The target is an ArsR-family DNA-binding transcriptional regulator from Halobacterium: MGDGDDALDRALDALGDRYRRRLLARLHDAAPSVGVRVTDVDSDDVPPNVHHVHLPKLEQHGYVETTYDSQLAYRGDDFGEVAAVMRVLESNASEFPGDWP

The starting design is a 79-residue minibinder: LKKLSEYIKDLLKEPSSDDVIPLPIGKDEFIVIKRQDIGNIKNIKDLIEYVEEVEEEFKNYPESYKNVVKLKKALKEEL

Co-folded model of the target and the binder:
Amino acid sequence: MGDGDDALDRALDALGDRYRRRLLARLHDAAPSVGVRVTDVDSDDVPPNVHHVHLPKLEQHGYVETTYDSQLAYRGDDFGEVAAVMRVLESNASEFPGDWP
Amino acid sequence: LKKLSEYIKDLLKEPSSDDVIPLPIGKDEFIVIKRQDIGNIKNIKDLIEYVEEVEEEFKNYPESYKNVVKLKKALKEEL
């Protein structure tokens, strides 16, 4: 049941947090070779567990990689998996509560 | 410009154990140069050529594209 073969489960797990959605959206809205500073995703609201929880989870799924100093994040090899789900959610944002991302 | 020149000199002189090199464009964005490309970059001319190759990615990103053009201009001033 916790098998890594379920792409939708991985993508929804990654998208289940506001910080992770904003980081992934920031990378999706940028050119593929772009990296972004992990603390500038929401300039005033960096959660305390970015480095201990959020980035490791995205890295574990292959959606994001980080520089050696952990200050920049960029698209991982499997980013396309979560990007596909993000496009569906973004196109249908008026159909569910809250603001996308 | 002076900060970019110093950064580029350090980048080209020091061997890196990192898998990537971030090249700043604007305040909050970086072109990430991966290890497979780092070995082909020995001088400012090589770096300009690399930026020209990735420039195509920015065709649909007008603000980022402006910053890539500024970066190219700054690098060419270092030749």

The site centers on the target's Val34–Arg37 strand, the preceding Ala30–Ser33 loop, and nearby Leu72 and Tyr74. The binder's second strand pairs with target Ser33 and Gly35 through backbone hydrogen bonds. All structures and outcomes here are computed, not measured. Each variant is made from, and compared with, the incumbent, the best design so far.

## Variant 1

Binder Pro22, in the first strand, rests on target Leu72, and Glu29, in the second, on target Val34. With P22Y/E29D, is predicted binding tightened or loosened?

Result: Loosened, by the look of it. Tyr22 adds target Thr67, and Asp29 forms a salt bridge with target Arg26. These gains do not explain the decline, though losing proline's rigidity might.

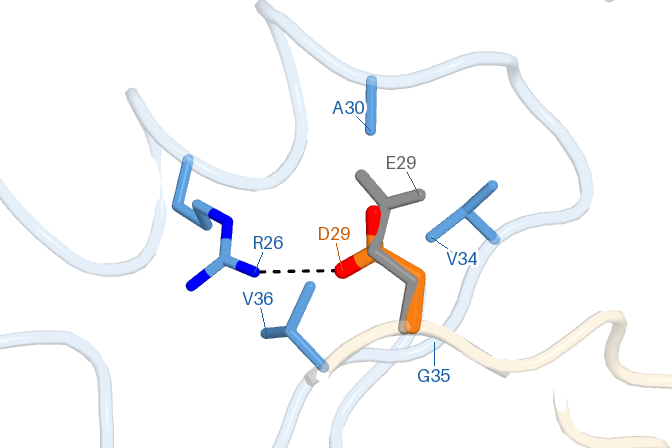
E29D near target Arg26 and Val34, with the old side chain gray, the new one orange and target residues blue. The close-ups each come from a single predicted structure, whose polar contacts are dashed; only those that persist from model to model count as bonds in the text.

## Variant 2

Binder Ile25 grazes target Val34, helical Glu57 hydrogen-bonds to target Ser33, and loop residue Tyr61 covers target Asp29–Ala31. Does I25M/E57M/Y61Q show enhanced predicted affinity?

Result: No, greatly diminished. Met25 packs on Val34, but Met57 loses the hydrogen bonds and Gln61 leaves Ala31. A weaker hold on the target loop is a plausible cause.

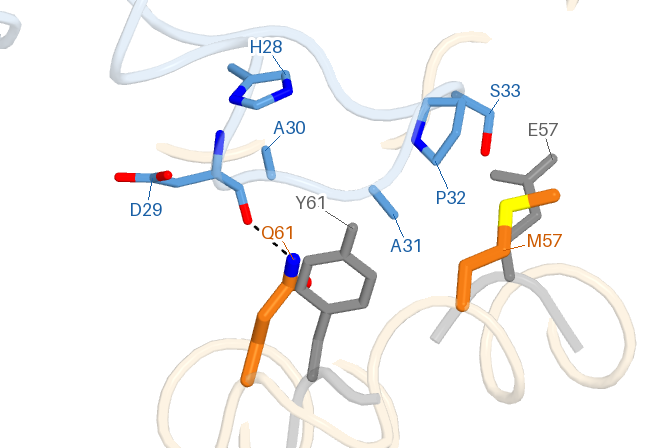
Y61Q and E57M beside target His28–Ser33.

## Variant 3

Binder Glu29 touches target Val34, while Val32 pairs with target Ser33 and leans on Tyr74. Is E29M/V32L predicted to outperform the incumbent?

Result: No, they perform alike, and the incumbent stays. Met29 adds target Arg26 and Ala30, and Leu32 adds Gly35. Contacts lost elsewhere, such as binder Asp18 with target Tyr68, may offset this.

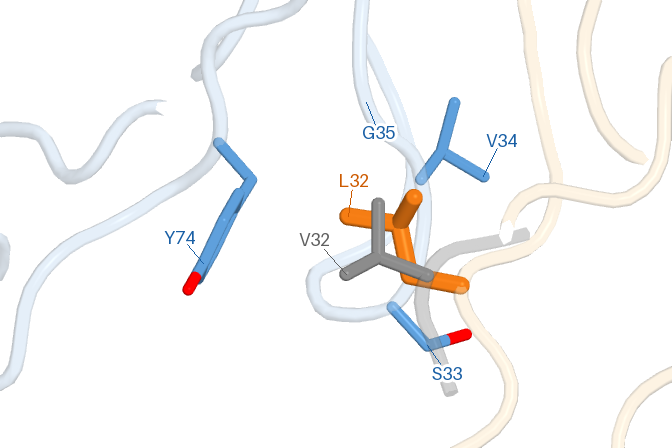
V32L among target Ser33, Gly35 and Tyr74.

## Variant 4

Binder Phe30 pairs with target Gly35 and lies against Arg37 and Leu72; helical Ile48 has no steady target contact. Does F30M/I48L tighten or loosen modelled binding?

Result: It loosens it. Met30 keeps Gly35 and Leu72 but loses Arg37, and Leu48 stays off the interface. Either swap could be responsible.

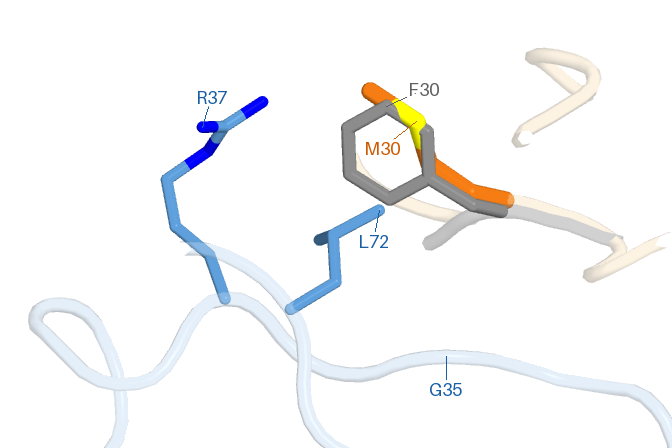
F30M near target Gly35, Arg37 and Leu72.

## Variant 5

Binder Glu29 and Phe30 line the target strand, and Tyr61 covers the target loop. Is predicted affinity enhanced by E29W/F30L/Y61I?

Result: No, sharply diminished. The model cannot place this binder reliably, so its contacts are unknown. Disturbing strand and loop contacts together may be too much.

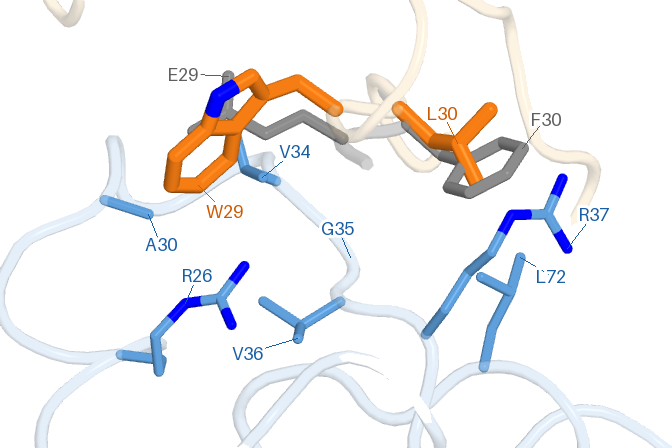
F30L and E29W near target Arg26, Val34–Arg37 and Leu72.

## Variant 6

Binder Phe30 meets target Gly35, Arg37 and Leu72, while Ile31 only brushes target Ser33. Is F30A/I31E expected to bind better than the incumbent?

Result: Yes, it outperforms and becomes the incumbent. Ala30 keeps Gly35 and Leu72, Glu31 hydrogen-bonds to Ser33, and binder Asp28 gains a backbone bond with Arg37 and a salt bridge with target Arg26. Binder Glu57 loses its bond to the Ser33 backbone. A small residue at 30 may let the strands pair more easily, though neither swap is tested alone.

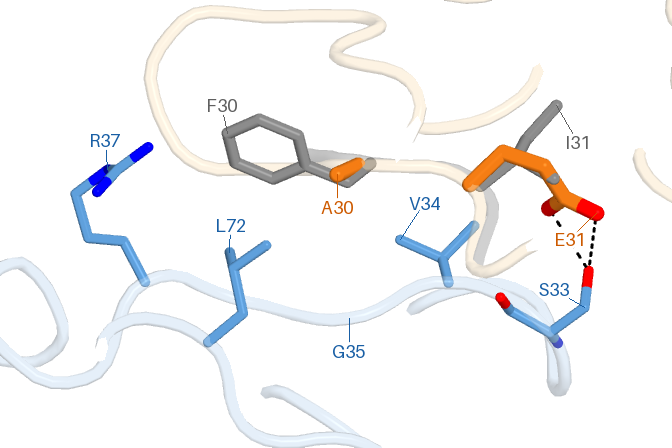
F30A and I31E along target Ser33–Gly35, Arg37 and Leu72.

## Variant 7

Binder Val20, in the first strand, touches target Tyr74; Glu29 now bridges to target Arg26; and Ala30 meets target Gly35 and Leu72. With V20I/E29Q/A30E, is predicted binding tightened or loosened?

Result: Much loosened, with no dependable placement. Neutral glutamine cannot form the salt bridge, and glutamate may sit poorly against hydrophobic Leu72.

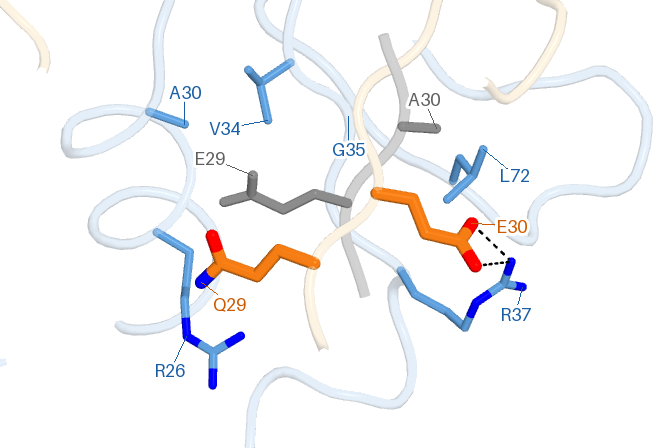
A30E and E29Q near target Arg26, Gly35 and Leu72.

## Variant 8

Binder Glu29 contacts target Arg26 and Val34, and helical Phe58 packs against target Ala31 and Val34. Does E29K/F58S show enhanced modelled affinity?

Result: No, greatly diminished. Lys29 keeps Val34 without the salt bridge, Ser58 scarcely reaches Ala31, and binder Ala30 leaves target Leu72. These losses may add up in this particular background.

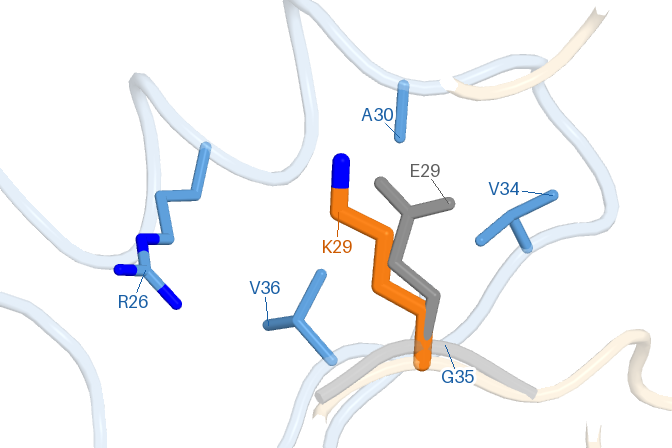
E29K near target Arg26 and Val34.

## Variant 9

Binder Ile25 grazes target Val34, loop residue Lys27 grazes target Arg37 and Asp40, and Tyr61 covers target Ala30–Pro32. Is I25V/K27Y/Y61K predicted to outperform the incumbent?

Result: No, it underperforms badly, and its position is uncertain. Flexible, charged lysine may be a poor substitute for a flat ring on the target loop, though the other swaps could contribute.

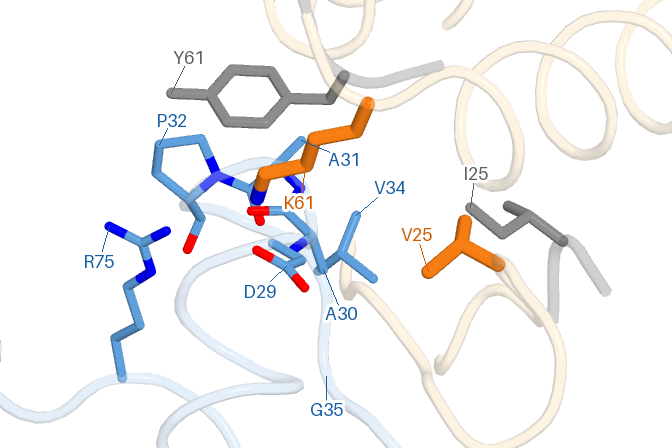
Y61K and I25V, overlaid on the incumbent's pose, near target Asp29–Pro32 and Val34.

## Variant 10

Binder Val20 rests on target Tyr74, and helical Ser64 hydrogen-bonds to the backbone of target Ala31. Does V20W/S64L tighten or loosen predicted binding?

Result: It loosens it greatly, and no reliable complex emerges. Leucine's side chain cannot hydrogen-bond, and tryptophan may be too bulky beside Tyr74.

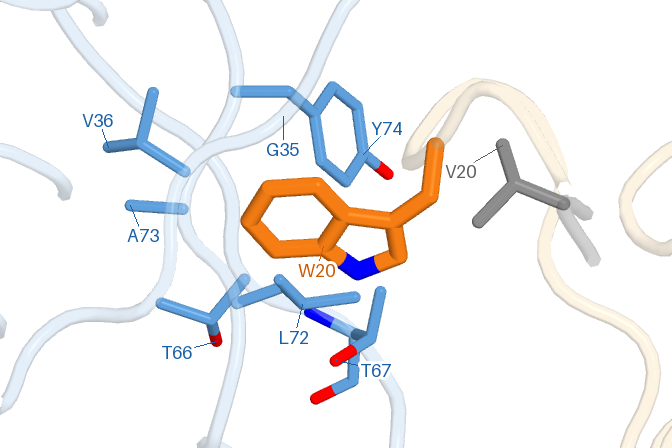
V20W, overlaid on the incumbent's pose, near target Thr67, Leu72 and Tyr74.

## Variant 11

Binder Glu31 hydrogen-bonds to target Ser33, Phe58 lies on target Ala31 and Val34, and helical Asn67 makes no lasting target contact. Is computed affinity enhanced by E31I/F58S/N67D?

Result: Yes, enhanced, and this becomes the incumbent. The restored Ile31 brushes Ser33 and Val34, Ser58 brushes Ala31, and Asp67 remains off the interface. The swapped residues lose contact overall, so the benefit may be indirect: binder Ile25 now packs on Val34, and Val20 on target Thr67.

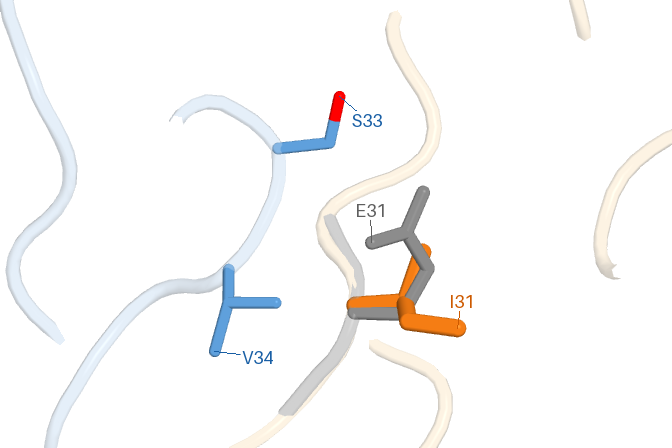
E31I beside target Ser33 and Val34.

## Variant 12

Binder Ile21, in the first strand, has no steady target contact, and Glu29 now touches only target Val34. Is I21T/E29K expected to outperform the incumbent?

Result: Yes, it outperforms and takes over. Thr21 stays off the interface and Lys29 keeps Val34, while binder Asp28, Val32 and Glu57 add packing on target Arg37, Ser33 and Ala31, respectively. Lys29 and Ser58 fared badly together in variant 8, so context evidently matters. Here Glu29 has no salt bridge to lose, and position 31 is isoleucine.

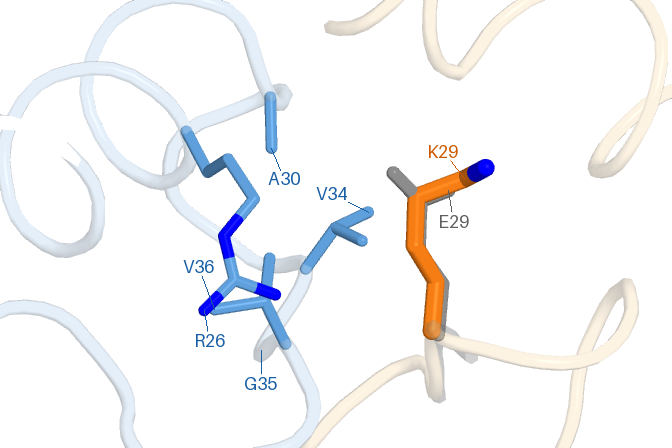
E29K with target Arg26, Ala30 and Val34–Val36.

## Variant 13

Binder Ile31 lightly touches target Ser33 and Val34, and helical Val54 packs on Ser33. With I31E/V54N, is modelled binding tightened or loosened?

Result: Much loosened, with no trustworthy placement. Glu31 was accepted in variant 6, so suspicion falls on polar Asn54, or on combining Glu31 with Ser58, as variant 8 also does.

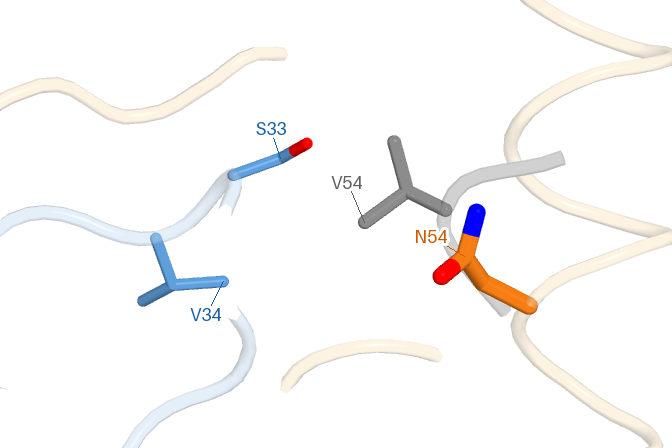
V54N, overlaid on the incumbent's pose, beside target Ser33 and Val34.

## Variant 14

Binder loop residue Asp18 touches target Tyr68, and Ile25 packs on target Val34. Does D18V/I25Y show enhanced predicted affinity?

Result: No, sharply diminished. Both new residues keep those partners, but binder Lys27 loses its packing on target Val41 and its salt bridge with Asp42. The larger Tyr25 may displace the Lys27 loop.

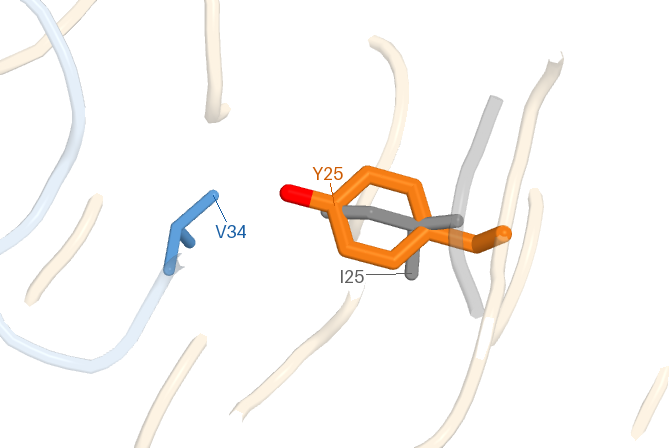
I25Y beside target Val34.

## Variant 15

Binder Ala30 meets target Gly35 and Leu72, and Ser58 just reaches target Ala31. Is A30Q/S58I predicted to outperform the incumbent?

Result: No, it falls far behind and cannot be placed with confidence. As in variant 7, a long polar side chain at 30 may hinder strand pairing, though Ile58 could also be responsible.

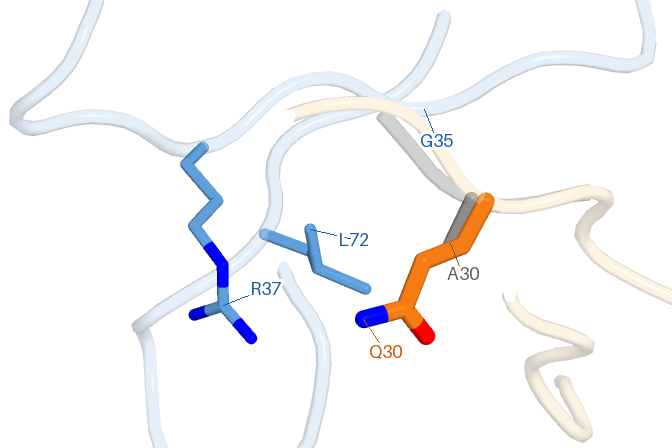
A30Q near target Gly35, Arg37 and Leu72.

## Variant 16

Binder Lys27 contacts target Val41 and Asp42, Ser58 brushes target Ala31, and Tyr61 spans target Asp29–Pro32. Does K27H/S58Y/Y61L tighten or loosen predicted binding?

Result: It loosens it greatly. Tyr58 packs on target Ala31 and Val34, but His27 loses the Asp42 salt bridge, Leu61 misses Pro32, and binder Ala30 leaves target Leu72. These losses probably outweigh the added packing.

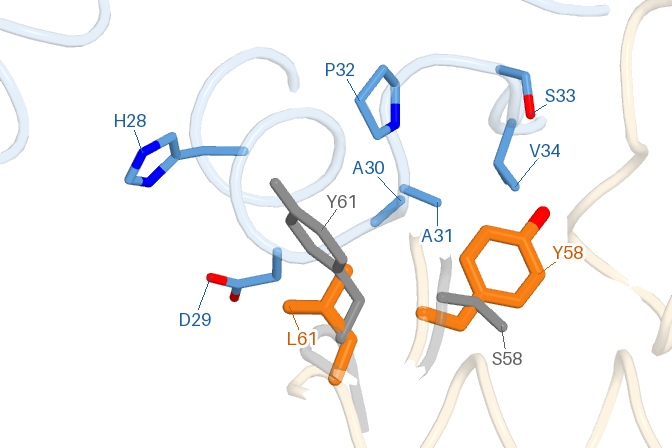
Y61L and S58Y along target His28–Val34.

## What the target wants

The best design is variant 12, which carries I21T/E29K/F30A/F58S/N67D and is predicted to bind far better than the start: LKKLSEYIKDLLKEPSSDDVTPLPIGKDKAIVIKRQDIGNIKNIKDLIEYVEEVEEESKNYPESYKDVVKLKKALKEEL

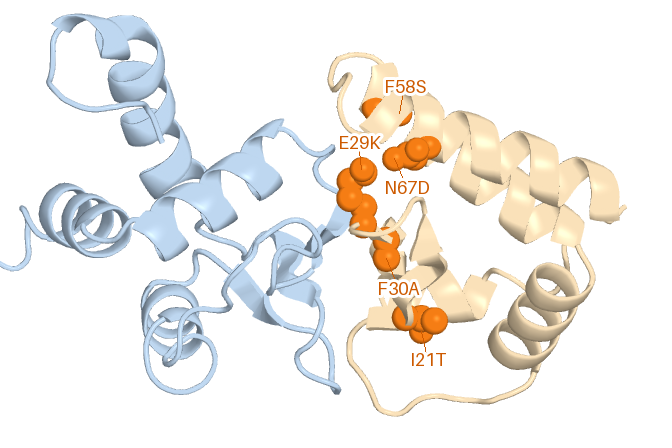
The final complex, with the target pale blue, the binder pale orange and side chains that differ from the start as orange spheres.

The predictions favor a paired strand, with binder Asp28, Ala30 and Val32 bonding backbone to backbone with target Arg37, Gly35 and Ser33. Alanine fares best at 30, while position 29 can carry either charge, depending on context. Around the strand, they favor compact nonpolar residues: binder Val20 on target Tyr74, Pro22 on Leu72, Ile25 on Val34 and Val54 on Ser33.

On the target loop, they favor the binder's aromatic Tyr61 across Asp29–Pro32, with hydrogen bonds from binder Glu57 to Ser33 and binder Ser64 to Ala31. Binder position 58 needs no ring, and positively charged Lys27 suits target Asp42.

The predictions argue against long polar side chains at binder position 30, extra bulk at 20 or 25, and replacing Tyr61. Every variant combines swaps, so these preferences are inferences, and added contacts alone do not ensure better predicted binding.